# Where a Minibinder Meets a Thioredoxin

The target is a thioredoxin from an unclassified Bacteroidota bacterium.

Target sequence: MFGFKKKATDTPSGDHEVRDFEADVIEASRTRPVLVDFWAPWCGPCRMLGPTLEQLAAESDGAWTLVKVNTDIHPDLAARYEVRGIPTVKLFIDGEPVDGFLGALPAFAVKRWLKKALPS

Starting minibinder, 70 residues: SEAERERRMMKEKVLKNVPIIAKEAEQREKELIELLKSGKRDKKKIKMLISAIRSNYQNIGIILNYYANL

The two are predicted to dock like this:
Amino acid sequence: MFGFKKKATDTPSGDHEVRDFEADVIEASRTRPVLVDFWAPWCGPCRMLGPTLEQLAAESDGAWTLVKVNTDIHPDLAARYEVRGIPTVKLFIDGEPVDGFLGALPAFAVKRWLKKALPS
Amino acid sequence: SEAERERRMMKEKVLKNVPIIAKEAEQREKELIELLKSGKRDKKKIKMLISAIRSNYQNIGIILNYYANL
Repeated sequence: MFGFKKKATDTPSGDHEVRDFEADVIEASRTRPVLVDFWAPWCGPCRMLGPTLEQLAAESDGAWTLVKVNTDIHPDLAARYEVRGIPTVKLFIDGEPVDGFLGALPAFAVKRWLKKALPS
Repeated sequence: SEAERERRMMKEKVLKNVPIIAKEAEQREKELIELLKSGKRDKKKIKMLISAIRSNYQNIGIILNYYANL
């Protein structure tokens, strides 16, 4: 009996915004990788990357999940993970950030990065 | 060749967003100048605009660097 979601876009809020970082990222990443998007509403490039990540998460069929962290709401999380510019993406596995990138990279670049960063 | 066409399409996709981000930065610079001229002391808004403009230019640099390495 797997806890697979049928579609990664099937969320109650539809926005992927973190509700409880410990549960949504740290603990969740012990079962499957979690990609964290650090963003802010005033960041135009963030709004270009966000939909790209949402689409890729949906296409992953539950292989990994997307969590967004608004850095205006969660400045302590941004500081904890040394977020120095946005958008910043960090890949969490077993409660730890193991890879990441800075900037609103195009979809094909994000796909290429995911292939290398995700465990086989 | 097909490889050259593919590379050209990738380069066009990478560059597509640079003008959009640059125009946003220009609009925000105008907003910031207007706010400063108004004499209003909305420190939170001023700080937010400065951060947003900085983010725009940082992202342009990242995207252009990626383009240059295709």

Every structure and every verdict on binding below is computed; none has been measured in an experiment.

## Helix 1 against Phe108, Pro45 and Met48

What happens when a mutation takes valine 14 to glutamine? Val14 lies on the binder's first helix, where it packs against the target's Phe108. The mutant is predicted to bind far more weakly than the starting design, so valine stays. The model finds no reliable placement for it, which leaves no new contacts to read. A likely reason is polarity: glutamine's amide is a poor match for an aromatic ring.

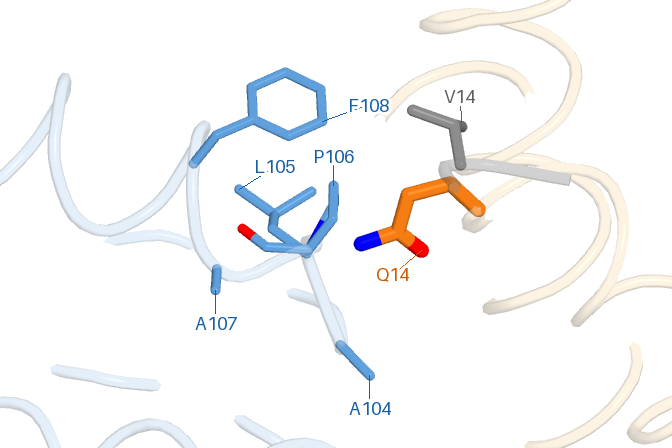
Valine 14 (gray) to glutamine (orange), the mutant laid onto the earlier pose, with target residues Ala104, Leu105, Pro106, Ala107 and Phe108 in blue. Throughout, dashed lines are the polar contacts of just the one model drawn; the discussion ignores those that don't recur across predictions.

Further along the same helix, Ile21 packs on the target's Pro45 and Met48. How does the mutation of isoleucine 21 to histidine fare? It is predicted to be severely harmful, and the running best is unchanged. Again the model cannot place the mutant with confidence. Histidine is more polar than isoleucine, which probably suits these nonpolar neighbors badly.

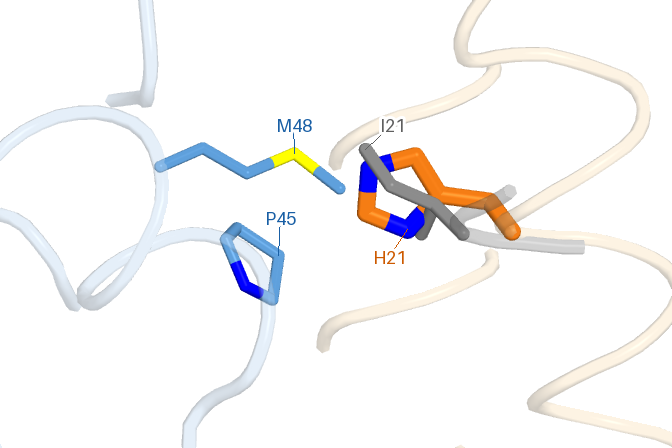
Isoleucine 21 to histidine, laid onto the earlier pose, with target residues Pro45 and Met48.

## The far end of helix 2

Ile63, on the binder's second helix, makes only slight contact with the target's Ala104. Does it matter, then, if isoleucine 63 becomes asparagine? The modelled interface deteriorates badly, with no dependable pose, and isoleucine is kept. So slight a contact does not explain so large a loss.

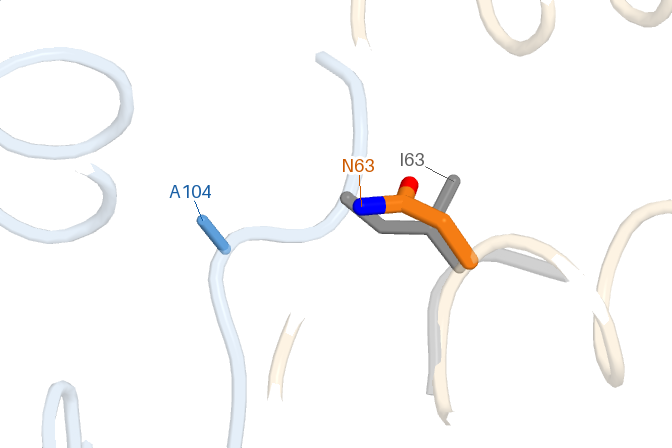
Isoleucine 63 to asparagine, laid onto the earlier pose, with target residue Ala104.

Can a charged side chain stand in for an aromatic one at position 66? The mutation is tyrosine 66 to glutamate, and Tyr66 packs on the target's Phe108 and Ala109. The mutant is predicted to bind more weakly, and tyrosine remains. Glu66 forms a salt bridge with the target's Arg47 and hydrogen-bonds to the backbone of Gly44, while the binder's Val14 loses Phe108. The new polar contacts appear not to repay the lost nonpolar packing.

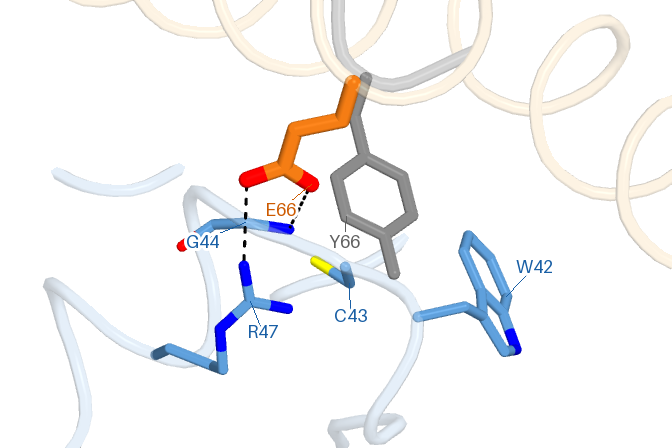
Tyrosine 66 to glutamate, the old binder laid onto the new pose, with target residues Trp42, Cys43, Gly44 and Arg47.

Ile62 packs on the target's Leu102 and Gly103. What does a much larger side chain do there, when isoleucine 62 is changed to tryptophan? This mutation is predicted to be very harmful, and it is not carried forward. No trustworthy pose emerges, so the new contacts are unknown. Size is the likeliest problem, since tryptophan is nonpolar too but far bulkier.

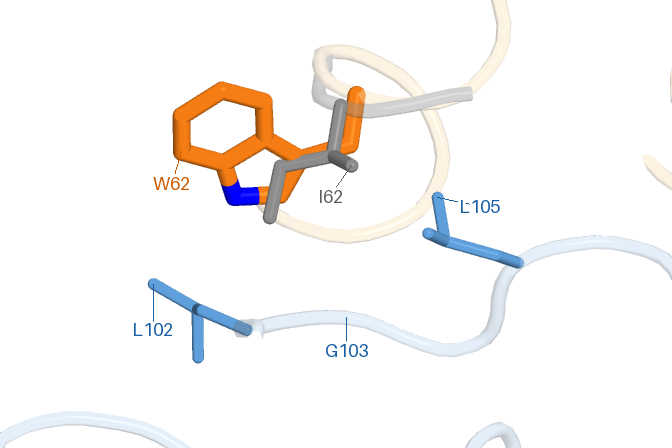
Isoleucine 62 to tryptophan, laid onto the earlier pose, with target residues Leu102, Gly103 and Leu105.

## Helix 2 over Trp42

Near the start of helix 2, Ala52 packs on the target's Trp42, part of the Trp-Cys-Gly-Pro-Cys motif typical of thioredoxins. What does the mutation of alanine 52 to serine change? The mutant is predicted to bind far more tightly, and it becomes the running best. The side chain of Ser52 hydrogen-bonds to the backbone of Trp42, and the binder's Asn56 now packs on Pro45. The added hydroxyl, which alanine lacks, plausibly accounts for some of the gain.

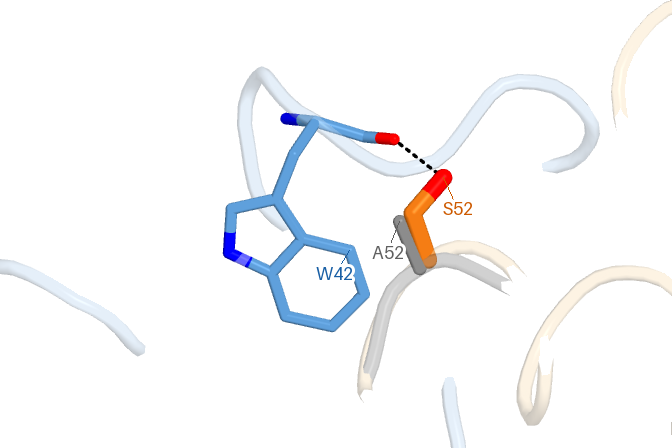
Alanine 52 to serine, with target residue Trp42.

## Helix 1 beside Pro106 and Phe108

With serine 52 in place, what follows from changing lysine 13 to tyrosine? Lys13 sits on helix 1 and packs on the target's Phe108. The modelled interface improves greatly, and the running best now carries both serine 52 and tyrosine 13. Tyr13 packs on Pro106, and its side chain hydrogen-bonds to the backbone of Ala104. Around it, the binder's Glu6 gains packing on Phe108 and a salt bridge with Arg112, and Met9 gains packing on Phe108. Val14 gives up Phe108, and Ile20 gives up Met48. Tyrosine probably suits this spot because it offers both an aromatic ring and a hydroxyl.

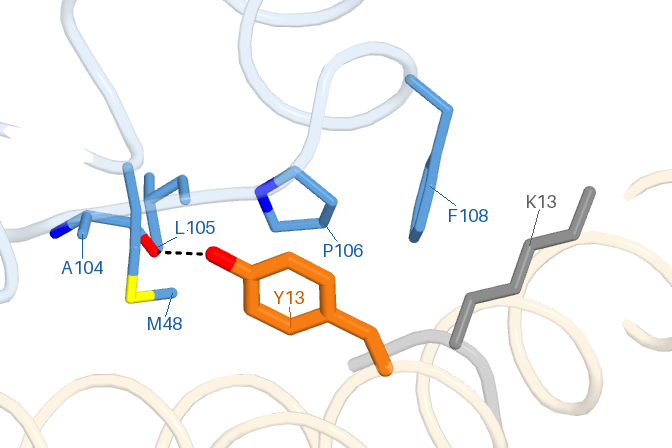
Lysine 13 to tyrosine, with target residues Met48, Ala104, Leu105, Pro106 and Phe108.

Met10, close by, packs on the target's Pro106 and Phe108. Is a positive charge tolerated here, if methionine 10 becomes lysine? The mutant is predicted to bind more weakly than the running best, which keeps its methionine. Lys10 holds on to Phe108 but loses Pro106. Elsewhere, the binder's Tyr66 trades Leu105 for Pro106, and Arg28 loses its hydrogen bond to the backbone of Trp42. A charged side chain is probably a poor fit for so nonpolar a patch.

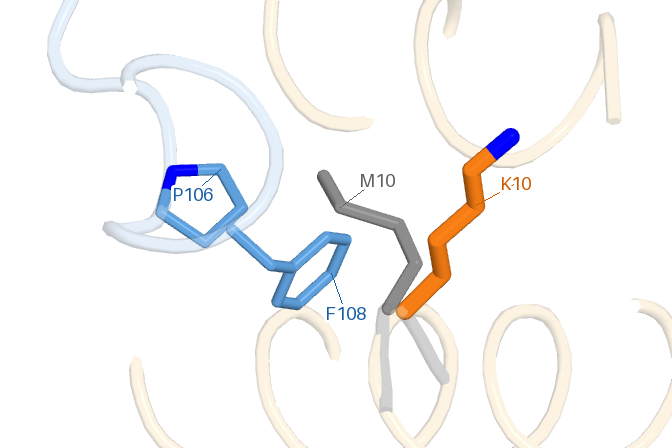
Methionine 10 to lysine, with target residues Pro106 and Phe108.

## Helix 2 beside Ile86

Gln58 only grazes the target's Gly85, Ile86 and Leu102. Would an aromatic ring do more, if glutamine 58 is mutated to phenylalanine? The mutation is predicted to be harmless, but no better than that, so glutamine stays. Phe58 packs on all three residues, while Arg28 loses its hydrogen bond to the backbone of Trp42. The contacts do not show why the extra packing brings no predicted gain.

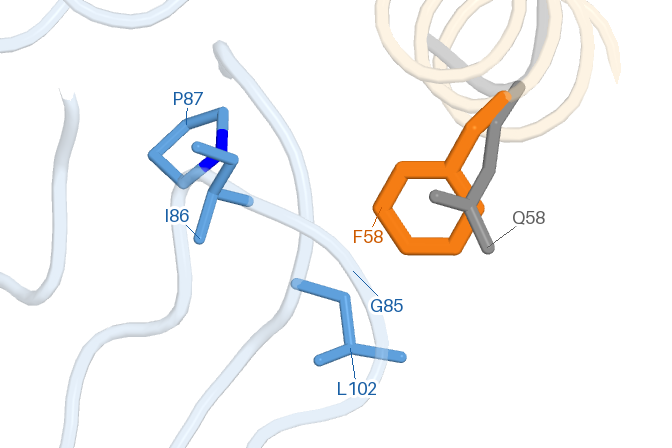
Glutamine 58 to phenylalanine, with target residues Gly85, Ile86, Pro87 and Leu102.

The side chain of Ser55 hydrogen-bonds to the backbone of the target's Ile86. What becomes of that bond when serine 55 turns into asparagine? The mutant is predicted to bind about as tightly as the running best, and serine is retained. Asn55 keeps the bond and also packs on Trp42 and Ile86, while the binder's Tyr66 gains a hydrogen bond to Arg112. Both side chains are polar, which may be what this position needs.

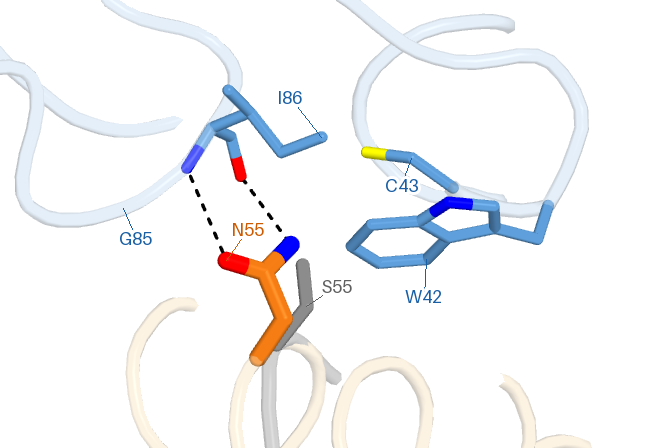
Serine 55 to asparagine, with target residues Trp42, Cys43, Gly85 and Ile86.

## From Arg112 across to Pro45

Glu6 packs on the target's Phe108 and forms a salt bridge with Arg112. Can the interface do without that charge, if glutamate 6 gives way to phenylalanine? It can, according to the model: the mutation is predicted to be harmless, though glutamate is kept. Phe6 packs on Phe108, Ala109 and Arg112, and the binder's Ile21 loses Pro45. Wider packing by the aromatic ring may make up for the missing charge pair.

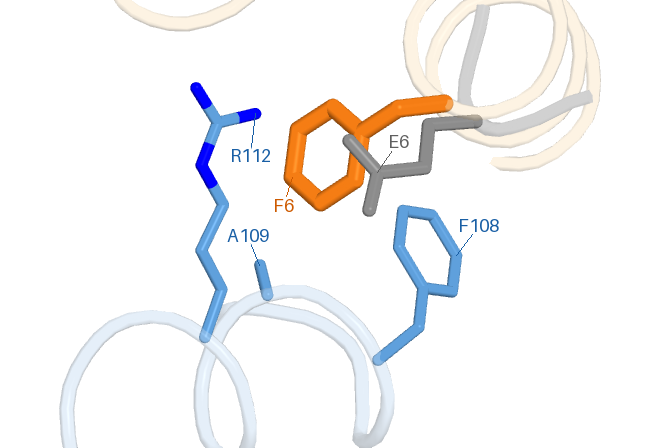
Glutamate 6 to phenylalanine, with target residues Phe108, Ala109 and Arg112.

What if asparagine 59 is replaced by tyrosine? Asn59 packs on the target's Pro45, and its side chain hydrogen-bonds to the backbone of both Ile86 and Ala104. The modelled interface deteriorates sharply, and asparagine stays. Tyr59 packs on Pro45, Met48 and Ala104 but makes neither hydrogen bond. The binder's Asn56 also loses Pro45, Ile62 loses Gly103 and Tyr66 loses Leu105. Tyrosine is much larger than asparagine, and its bulk probably disturbs this crowded stretch.

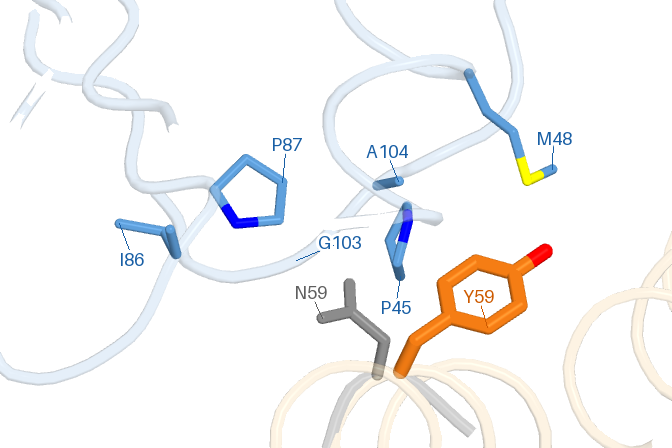
Asparagine 59 to tyrosine, with target residues Pro45, Met48, Ile86, Pro87, Gly103 and Ala104.

## Trp42 again

Ser52 packs on the target's Trp42 and hydrogen-bonds to its backbone. Does threonine, which also has a hydroxyl, serve as well when serine 52 is mutated to it? The mutant is predicted to match the running best, and serine remains. Yet Thr52 only packs on Trp42; the hydrogen bond is gone. The binder's Ser55 gains packing on Trp42, while Arg28 loses its own hydrogen bond there and no longer sits close to the like-charged Arg47. This result suggests that the hydrogen bond alone may not explain serine's advantage over alanine.

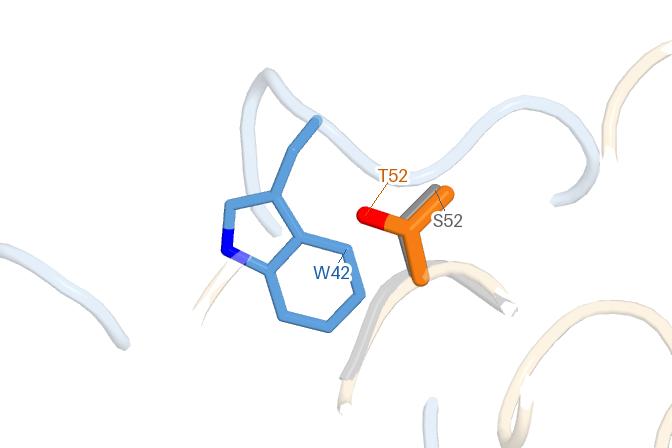
Serine 52 to threonine, with target residue Trp42.

Next door, Ser51 also packs on Trp42. Does a negative charge upset it, if serine 51 becomes aspartate? The mutation is predicted to be harmless, and serine is kept. Asp51 packs on Trp42 just as serine does. The new charge meets no charged partner in the model, which fits the lack of any real change.

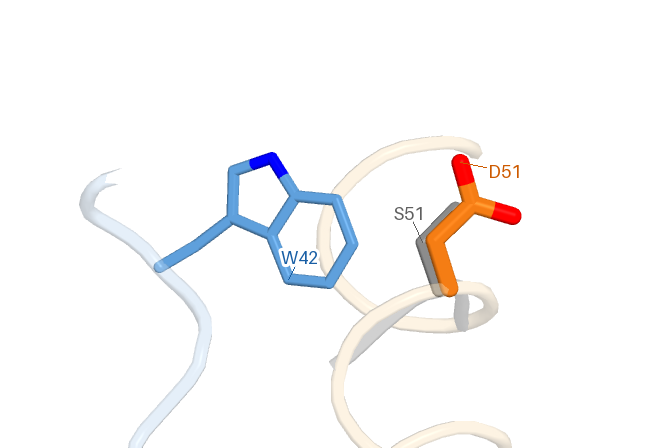
Serine 51 to aspartate, with target residue Trp42.

## Leu102, Ile86, Trp42 and Arg112 revisited

At position 62, where isoleucine touches the target's Leu102 and Gly103, what does a smaller side chain do? The mutation is isoleucine 62 to valine. The modelled interface neither improves nor deteriorates to speak of, so isoleucine stays. Val62 keeps Leu102 but drops Gly103. The binder's Gln58 gains packing on Leu102, and Arg28 loses its hydrogen bond to the backbone of Trp42. Valine is still nonpolar, probably enough to satisfy Leu102.

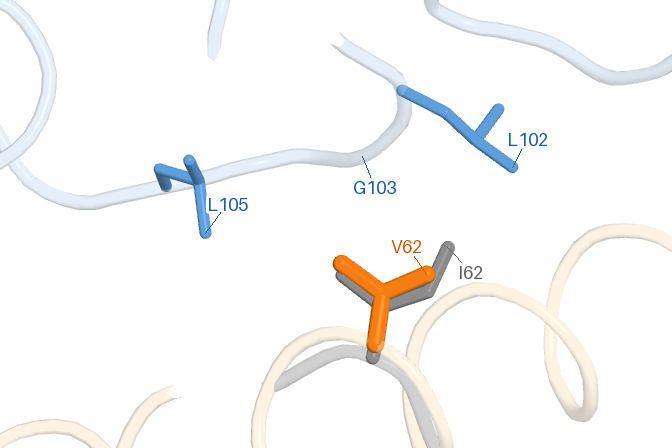
Isoleucine 62 to valine, with target residues Leu102, Gly103 and Leu105.

Can position 55 carry a full negative charge? Here serine 55, hydrogen-bonded to the backbone of the target's Ile86, is changed to aspartate. The mutant is predicted to bind about as well as the running best, which is left alone. Asp55 keeps the hydrogen bond and adds packing on Trp42. The binder's Ile20 gains Met48, Glu24 gains a hydrogen bond to the backbone of Gly44, Gln58 gains Leu102, and Arg28 is no longer close to Arg47. Keeping the bond to Ile86 may be why the charge is tolerated.

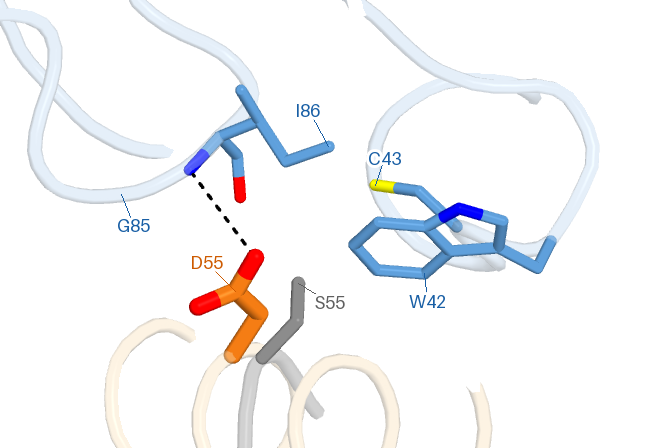
Serine 55 to aspartate, with target residues Trp42, Cys43, Gly85 and Ile86.

The binder's own Met48 packs on the target's Trp42. Does a branched side chain do the same work, if methionine 48 becomes isoleucine? The mutation is predicted to be harmless, and methionine stays. Ile48 still packs on Trp42, although Arg28 loses its hydrogen bond to that residue's backbone. One nonpolar side chain seems to replace another here.

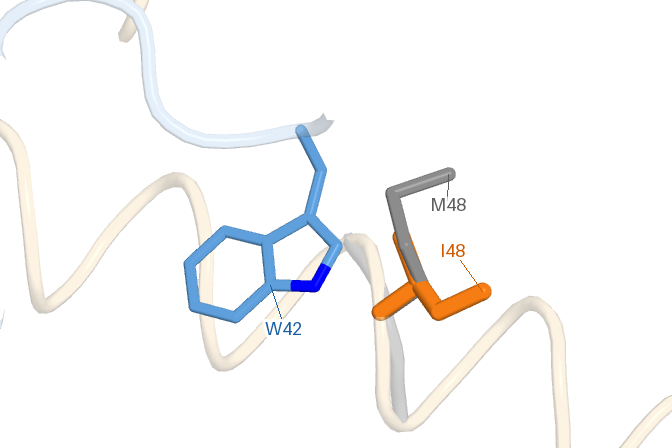
Binder methionine 48 to isoleucine, with target residue Trp42.

Is a shorter acid long enough for Arg112? Glutamate 6, which packs on Phe108 and pairs with Arg112, is changed to aspartate. The mutant is predicted to bind no more tightly or weakly than the running best, so glutamate stays. Asp6 keeps both contacts, and the binder's Glu2 adds packing and a salt bridge of its own with Arg112. The retained negative charge probably explains the even result.

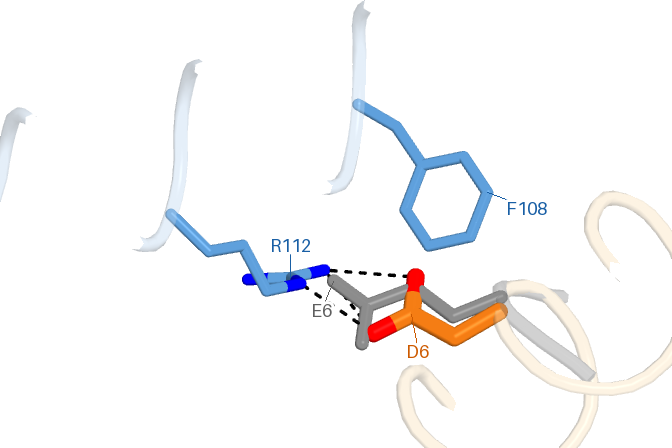
Glutamate 6 to aspartate, with target residues Phe108 and Arg112.

And if isoleucine 62, on Leu102 and Gly103, becomes leucine? The change is predicted to be harmless, and isoleucine is retained. Leu62 keeps Leu102 and drops Gly103, the binder's Tyr13 gains Met48, and Arg28 loses its hydrogen bond to the backbone of Trp42. Leucine is as nonpolar as isoleucine and similar in size, which fits the outcome.

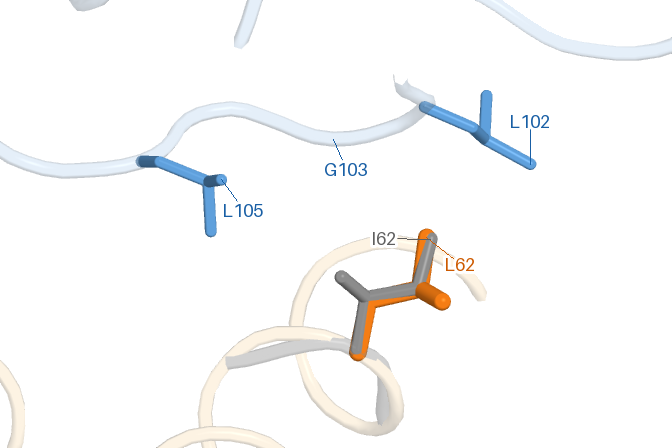
Isoleucine 62 to leucine, with target residues Leu102, Gly103 and Leu105.

## The best design

The overall best is the starting design with two mutations, lysine 13 to tyrosine and alanine 52 to serine. It is predicted to bind far more tightly than the starting design.

Best design: SEAERERRMMKEYVLKNVPIIAKEAEQREKELIELLKSGKRDKKKIKMLISSIRSNYQNIGIILNYYANL

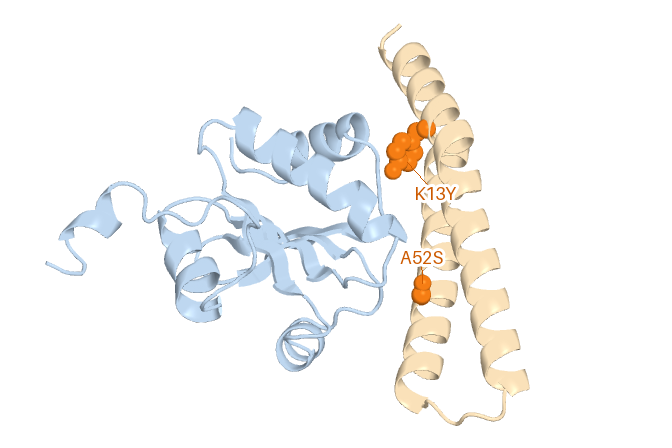
The whole final complex, with the target in pale blue, the binder in pale orange and the side chains that differ from the start as orange spheres.

## What this thioredoxin wants from a binder

The predictions favor nonpolar side chains on helix 1 facing Phe108, Pro106, Pro45 and Met48. Polar replacements at positions 14 and 21 and a charged one at position 10 are all predicted to be harmful, though the first two were tried only in the starting design. Position 13 favors tyrosine over lysine, packing on Pro106 and hydrogen-bonding to the backbone of Ala104.

On helix 2, position 52 favors a small side chain with a hydroxyl: serine and threonine look equal, and alanine much poorer. Position 55 accepts serine, asparagine or aspartate, all of which keep the hydrogen bond to the backbone of Ile86. Position 59 favors asparagine over the bulkier tyrosine, the only alternative tried. Position 62 wants a nonpolar side chain of modest size, so isoleucine, valine and leucine serve and tryptophan does not. Tyrosine is favored over glutamate at position 66, and isoleucine over asparagine at 63, for reasons the contacts leave open.

Other places are forgiving. Position 6 takes an acid facing Arg112 or an aromatic ring on Phe108, and the single mutations tried at 48, 51 and 58 change little. Arg28's hydrogen bond to the backbone of Trp42 vanishes in several mutants with no predicted loss, so it is a weak foundation for a design. The main things to avoid are polar or charged groups against the nonpolar patches, and large rings at positions 59 and 62.